Designing a nanobody against ENPP4

A catalytic threonine is the landmark of this site on ENPP4 (UniProt Q9Y6X5), a human enzyme that hydrolyses extracellular dinucleotides. Around it lie helices and loops bearing aromatic, polar and charged side chains.

The target sequence is: LPPKLLLVSFDGFRADYLKNYEFPHLQNFIKEGVLVEHVKNVFITKTFPNHYSIVTGLYEESHGIVANSMYDAVTKKHFSDSNDKDPFWWNEAVPIWVTNQLQENRSSAAAMWPGTDVPIHDTISSYFMNYNSSVSFEERLNNITMWLNNSNPPVTFATLYWEEPDASGHKYGPEDKENMSRVLKKIDDLIGDLVQRLKMLGLWENLNVIITSDHGMTQCSQDRLINLDSCIDHSYYTLIDLSPVAAILPKINRTEVYNKLKNCSPHMNVYLKEDIPNRFYYQHNDRIQPIILVADEGWTIVLNESSQKLGDHGYDNSLPSMHPFLAAHGPAFHKGYKHSTINIVDIYPMMCHILGLKPHPNNGTFGHTKCLLVDQWCI

The starting nanobody is: EVQLVESGGGVVQPGRSLRLSCAASGFTFDDYAMHWVRQAPGKGLEWIGNIYESGSTFYNPSLKSLVTISRDDSTNTLYLQMNSLRAEDTAIYYCARGYTVYFRSGEYQTKFDYWGKGTLVTVSS

A model of the two together, with the target as the first chain:
């Protein structure tokens, strides 16, 4: 039987939610599988970049999805959530579902994972859903399980994406225990439904399942705003992205724009592109703008208005609040093993190993994840 | 059916305070963010602020020091407290039900699907 893998993301699932809230279904999943308590994600700690890093093993500067909002000065193209389907944006890397389905007698399936409804290198996932946030988790799961069970050539790699707890994290903030408890209980029930459906369809014993996320969430406040309009006139720059990492395209001399911004707030770092810290691996792509502003954790950059977000992400990837977790279960994985930390880019070479795929050049380190796998000598 | 009924309007002298109420029915009040919006004579709509189901409040920056929004979920009632009223605060004040959609991009949109008929506040000596 060919190895099969289902990769599931619950957007914005902060790692420490696992110890601060009750997850009977997820805990049973972990008990019979593996847990990585912290996954160090890539900077910036946003949805599109980190989902693509998981499936390519690359830093954002290398895969080209450098933010949720981007501008390419050469082609004059804009990228956003509502304008994400041009293959131009995605073609700087090869995601694992493309590599998988180009193998003899293999297919890939996708339920809403970012990029899976886009033809990348002229190849779109064999089975996919066009992105639509109104489609229920149950319908996404129905499609994925149908494709895993009934496709020819067989689906050997599948992805499933869900928008929570990210949306609720933005709305309430992670410190709202009452509302977040209710939200996270619903997510645990969905995990229970997932496992039960896989068992009922006879898929559970031979399917590897990874449950992970792209980033965490930190608390924001109306007392922690950085007002760009108080520091610089709009006419001096084009704003490509705002908060918590602002992307600034100068309309005048770059040094003049930098000088107007550098003392704007003690709660914001201002970087010329060449001065972006090397540890971010966030410099060598034309889609990264000439000036970026990086707010301190919990601070929001605004344009002379309030923010409707009580929680946010996108901050420095060294912050534990930005880190998701990873849990996995299946024939490739140990049972009852806990691991402290991996890098999010390490997930790609591990998945390639499980599927018997040759990884493209990437930034992951297979050695970081080999202790999760039964076929590897860990010591 | 969703109903929003404002009350507490009237004529008030400058410098005084006024508390407006909005009685809500026909929906689960606890599940929705509620908003206050006003329209001065001959002017467009001006958003005053909102209160989320969690109790968190957000205000128009130009009005932030003058108003307080609260809610009582046990009576399905939304309140607007206005202090130090000025002639320029003369307006029809509307209660509106809204919801904010948070996208995977981190963007959000607030939409208003139901409005009250409004209550007139006249600030005049």

All structures and binding outcomes here are computer predictions, based on how a model rates the interface, and none is measured. Numbering runs sequentially along each chain, without an antibody scheme. Each round makes one or more swaps in the reference, the best binder so far, whose antigen-binding loops are CDR1, CDR2 and CDR3.

Round 1. The CDR3 swaps R104W, S105K and Y108N reduce predicted binding. They shift a positive charge along the loop, add one aromatic ring and remove another. Neither this variant nor the starting design can be placed reliably on the target, so contacts cannot explain the difference. The start remains the reference.

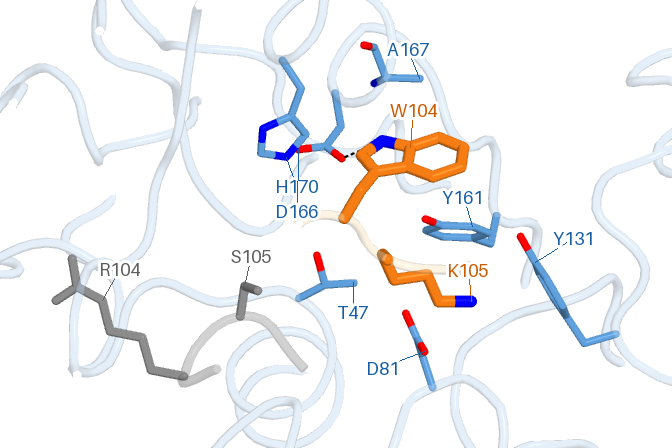
R104W and S105K, with the old binder laid onto the new pose, old side chains in gray, new ones in orange, and target residues including T47, D81 and Y131 in blue. Here and below, any dashes link polar atoms that lie close in one sampled model; the text counts only contacts that most of the models share.

Round 2. T57R in CDR2, with Y99E, Y102W and F103L in CDR3, is expected to enhance affinity greatly. The binder now takes up a credible pose. Its W102 lies against target A167, H170, K171 and K309, where a broad indole plausibly suits the histidine ring and the hydrocarbon stems of the lysines. Binder L103 only grazes target D81 and D166, while R57 and E99 find no lasting partner. The tryptophan is the likeliest contributor, but no variant isolates it. All four swaps are carried forward.

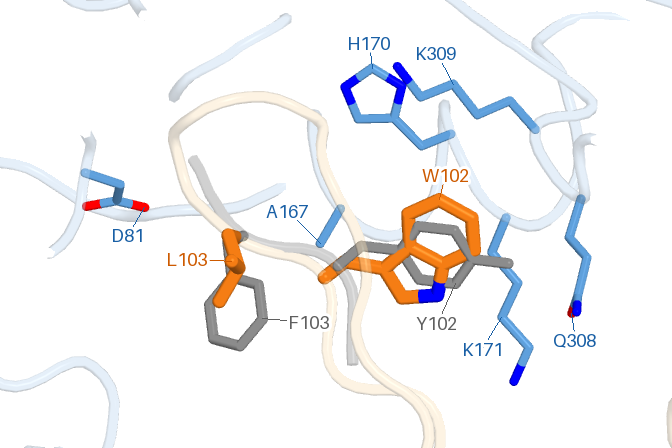
Y102W and F103L with target D81, A167, H170, K171, Q308 and K309.

Round 3. With R57K in CDR2 and F112M and Y114V at the end of CDR3, predicted binding is essentially unchanged. None of these positions engages the target steadily before or after, which may explain the tolerance. Binder S54 gains packing against target Y172, but the reference stands.

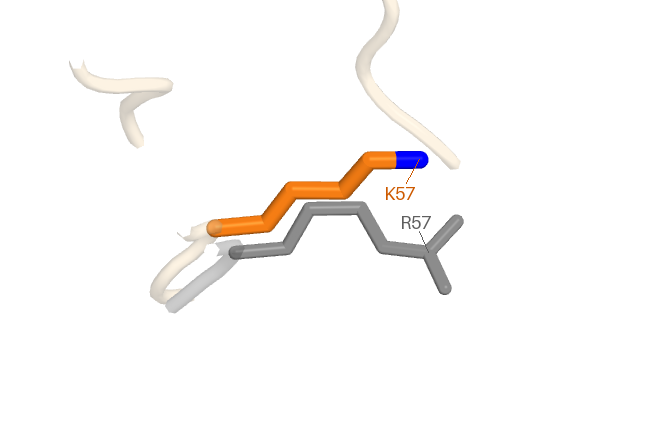
R57K, with no target residue near enough to draw.

Round 4. Pairing R57K with the CDR3 swap T100H is predicted to be severely damaging. The histidine brushes target Q308, where threonine had no regular contact. Binder Y108 loses both its hydrogen bond to the target Q308 backbone and its packing against target K309, although binder W47 and E53 gain contacts. The bulkier histidine may disturb the loop that presents Y108. Both swaps are dropped.

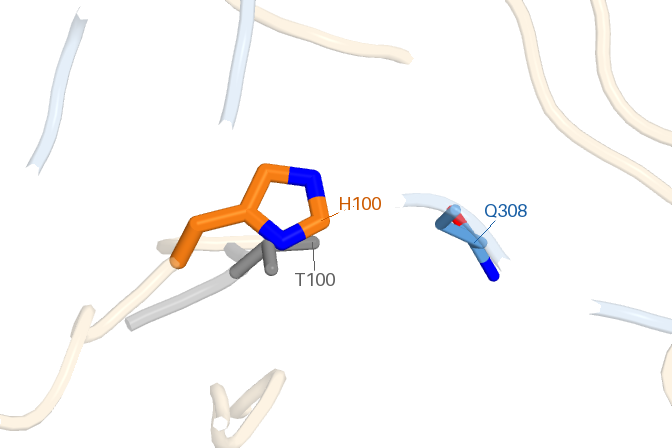
T100H with target Q308.

Round 5. R57K, the framework swap K64R and the CDR3 swap R97K together reduce predicted binding, though each conserves charge. The backbone of binder K57 gains a hydrogen bond to target Q222, and framework W47 and P61 settle against target Q308 and N304. Positions 64 and 97 stay out of the interface. Binder Y108 again loses its packing against target K309, which may outweigh these gains. The reference is retained.

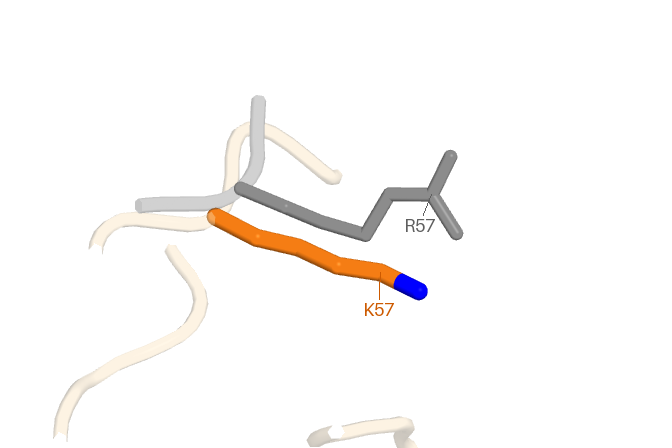
R57K, shown without target residues because none is close enough.

Round 6. Combining R57K with K111G in CDR3 is expected to reduce affinity sharply. Neither position holds a contact in either design, yet binder Y52 no longer rests against target K171. Glycine may make CDR3 more flexible and unsettle neighboring CDR2, though it is not tested alone. Neither swap is kept.

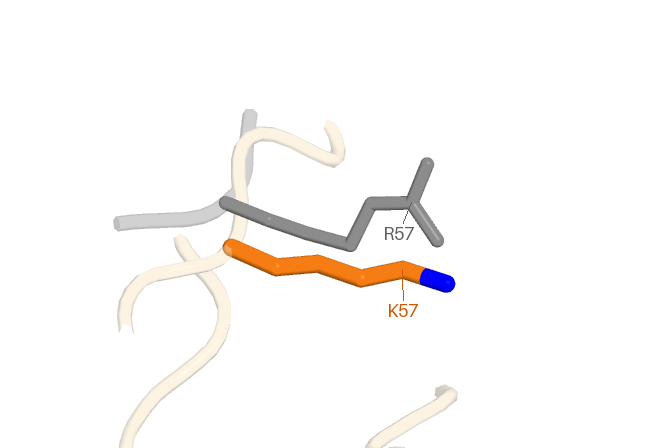
R57K, with no target residue in drawing range.

Round 7. The adjacent CDR2 swaps S56D and R57K are predicted to be damaging. Serine only skims target L310, whereas aspartate presses against it, and position 57 still has no partner. Placing a carboxylate beside leucine probably costs hydration without offering a polar bond in return. The reference stays.

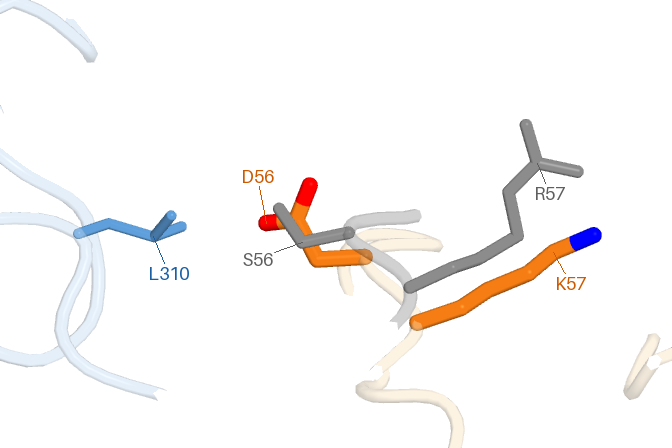
S56D and R57K with target L310.

Round 8. With R97K, T110I and K111E, all in CDR3, predicted binding is slightly improved. Isoleucine packs against target Q308, a contact that threonine did not sustain, while binder R104 loses its packing against target Y161. Positions 97 and 111 remain without partners. The added nonpolar surface may help, but the credit belongs to the set. Since a charge reversal is accommodated at 111, lost positive charge is an unlikely explanation for round 6. This design becomes the reference.

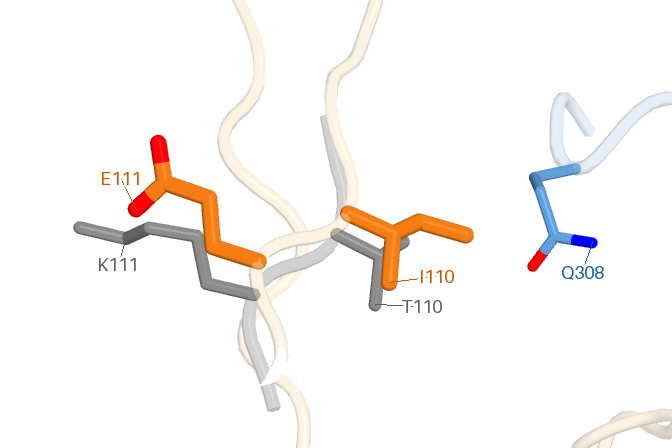
T110I and K111E with target Q308.

Round 9. The CDR3 swaps R104W, G106H and E107W greatly reduce predicted binding. In the reference, binder R104 forms salt bridges with target D81 and D84, lies against target F48 and Y131, and hydrogen bonds through its backbone to target T47 and D81. The binder also holds target K309 through the G106 backbone and an E107 salt bridge. The variant has no dependable pose. Three bulky rings probably crowd this region while removing its charge pairing, and all three are discarded.

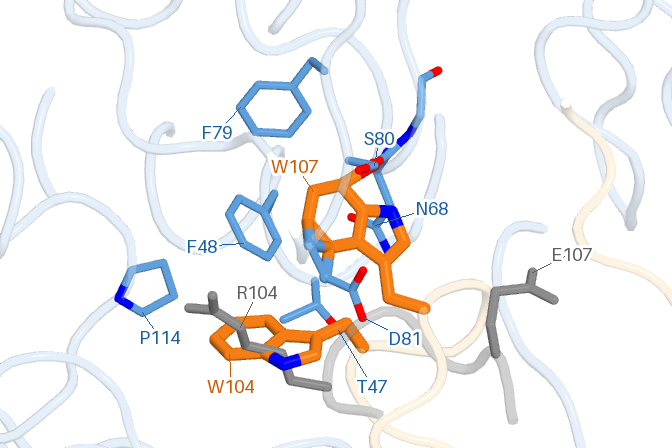
R104W and E107W with target residues including T47, F48, N68 and D81.

Round 10. A33T in CDR1, R57K and the reversion K97R are expected to reduce affinity slightly. The new threonine just reaches target K171, and the K57 backbone bonds to target Q222. Binder Y52 moves its hydrogen bond to the backbone of target Q308, and binder W47 and E53 gain contacts. However, binder I110 loses its packing against Q308, a possible source of the small deficit. The reference holds.

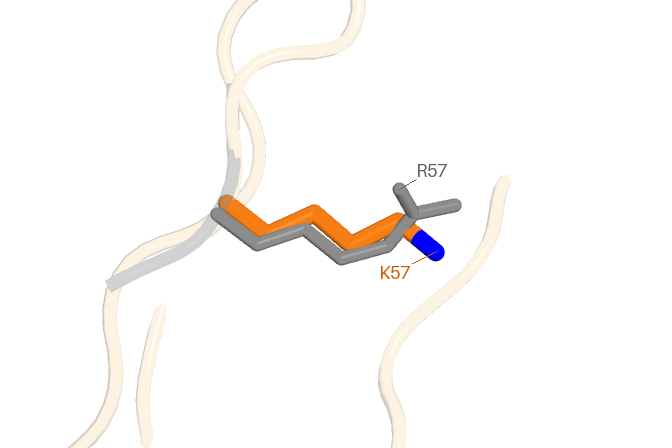
R57K, with no target residue sufficiently near to appear.

Round 11. The single CDR3 swap L103K is predicted to be tolerated, with no clear gain. Leucine lightly touches target D81 and D166, and lysine only brushes D81, forming no salt bridge. Binder R104 loses a hydrogen bond to the D81 backbone, while binder W47, E53 and S54 add contacts. Simply placing a positive charge near an acid appears insufficient, and leucine stays.

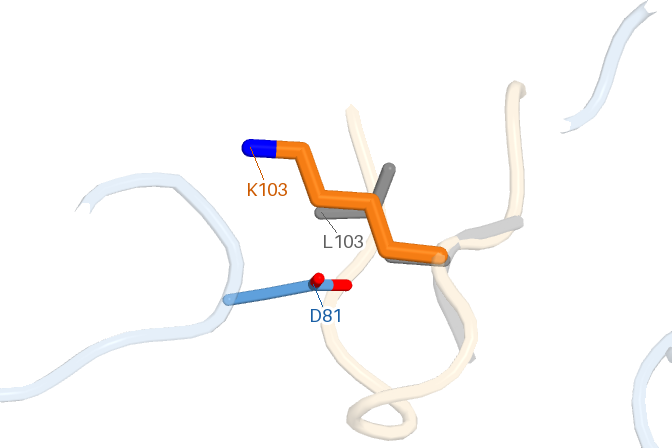
L103K with target D81.

Round 12. A33T with the CDR2 swap S54T leaves predicted binding about the same. With its extra methyl group, T54 rests against target Y172, which serine only grazed, while T33 has no regular partner. Binder E53 gains a hydrogen bond to Y172, and binder R104 regains target Y161. Binder I110 again loses target Q308, so gains and losses may cancel. The pair is not adopted.

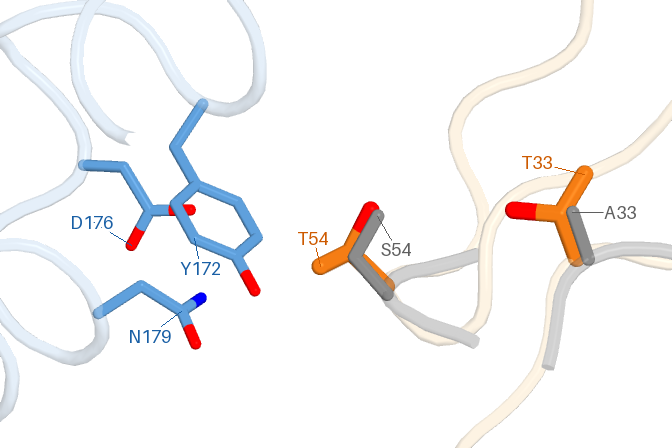
S54T and A33T with target Y172, D176 and N179.

Round 13. When A33T, S54T and R57K are combined, predicted binding is improved. Binder T54 and E53 again engage target Y172, and binder Y52 bonds to the target Q308 backbone, but now I110 keeps its packing too. Only R57K separates this design from round 12, so lysine appears to help in this setting. It makes no steady contact itself, and the contacts do not reveal how it acts. All three swaps enter the reference.

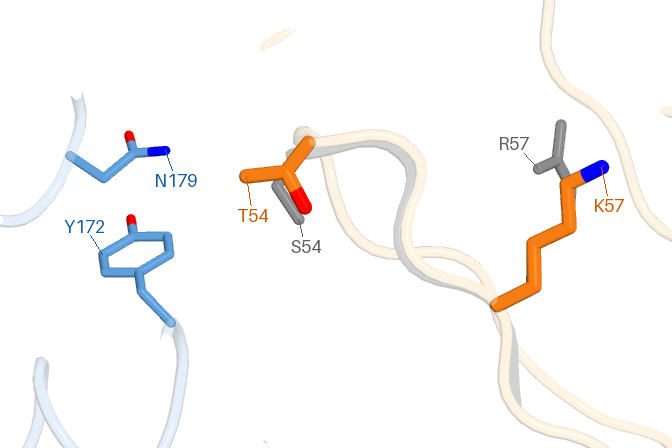
S54T and R57K with target Y172 and N179.

Round 14. S56V in CDR2 is predicted to be mildly damaging. Valine packs against target L310 more fully than serine does, and binder W47, K57 and P61 gain contacts, but binder W102 loses its packing against target Q308. Since aspartate also accompanied a decline, a larger side chain here may shift the binder unfavorably, whatever its polarity. Serine is kept.

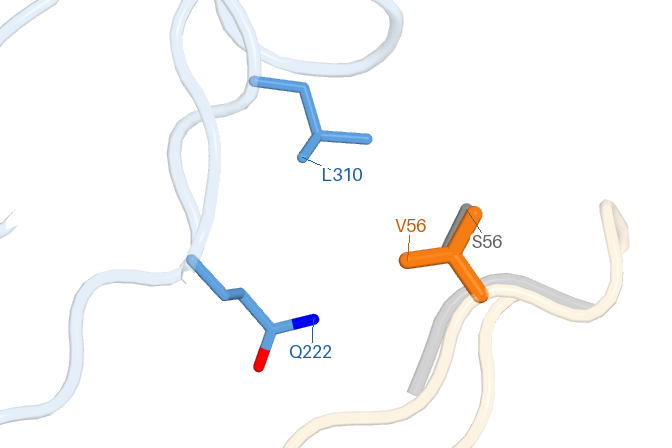
S56V with target Q222 and L310.

The best design overall comes from round 13 and differs from the start by A33T, S54T, T57K, R97K, Y99E, Y102W, F103L, T110I and K111E. Its predicted binding is greatly improved, although confidence in the modelled interface is only moderate.

Its sequence is: EVQLVESGGGVVQPGRSLRLSCAASGFTFDDYTMHWVRQAPGKGLEWIGNIYETGSKFYNPSLKSLVTISRDDSTNTLYLQMNSLRAEDTAIYYCAKGETVWLRSGEYQIEFDYWGKGTLVTVSS

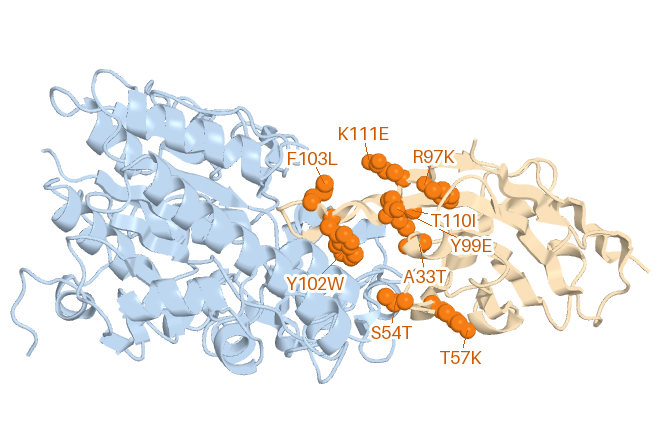
The whole final complex, with the target in pale blue, the binder in pale orange, and side chains that differ from the start as orange spheres.

The predictions favor a binder anchored by CDR3. A large aromatic at 102 covers target A167, H170, K171 and K309, and arginine at 104 pairs with target D81 and D84 among aromatic neighbors. Small residues at 105 and 106 supply backbone hydrogen bonds, while tyrosine at 108 and nonpolar isoleucine at 110 hold the target loop around Q308. In CDR2, aromatic Y52 and F58 provide packing, acidic E53 pairs with target K171, and threonine at 54 meets target Y172, faring best alongside binder T33 and K57.

The same predictions argue against enlarging binder S56 and, on the evidence of combined swaps, against histidine at 100, glycine at 111 and bulky rings at 104, 106 and 107. They also favor preserving the contacts of binder Y108 over adding new ones from the framework.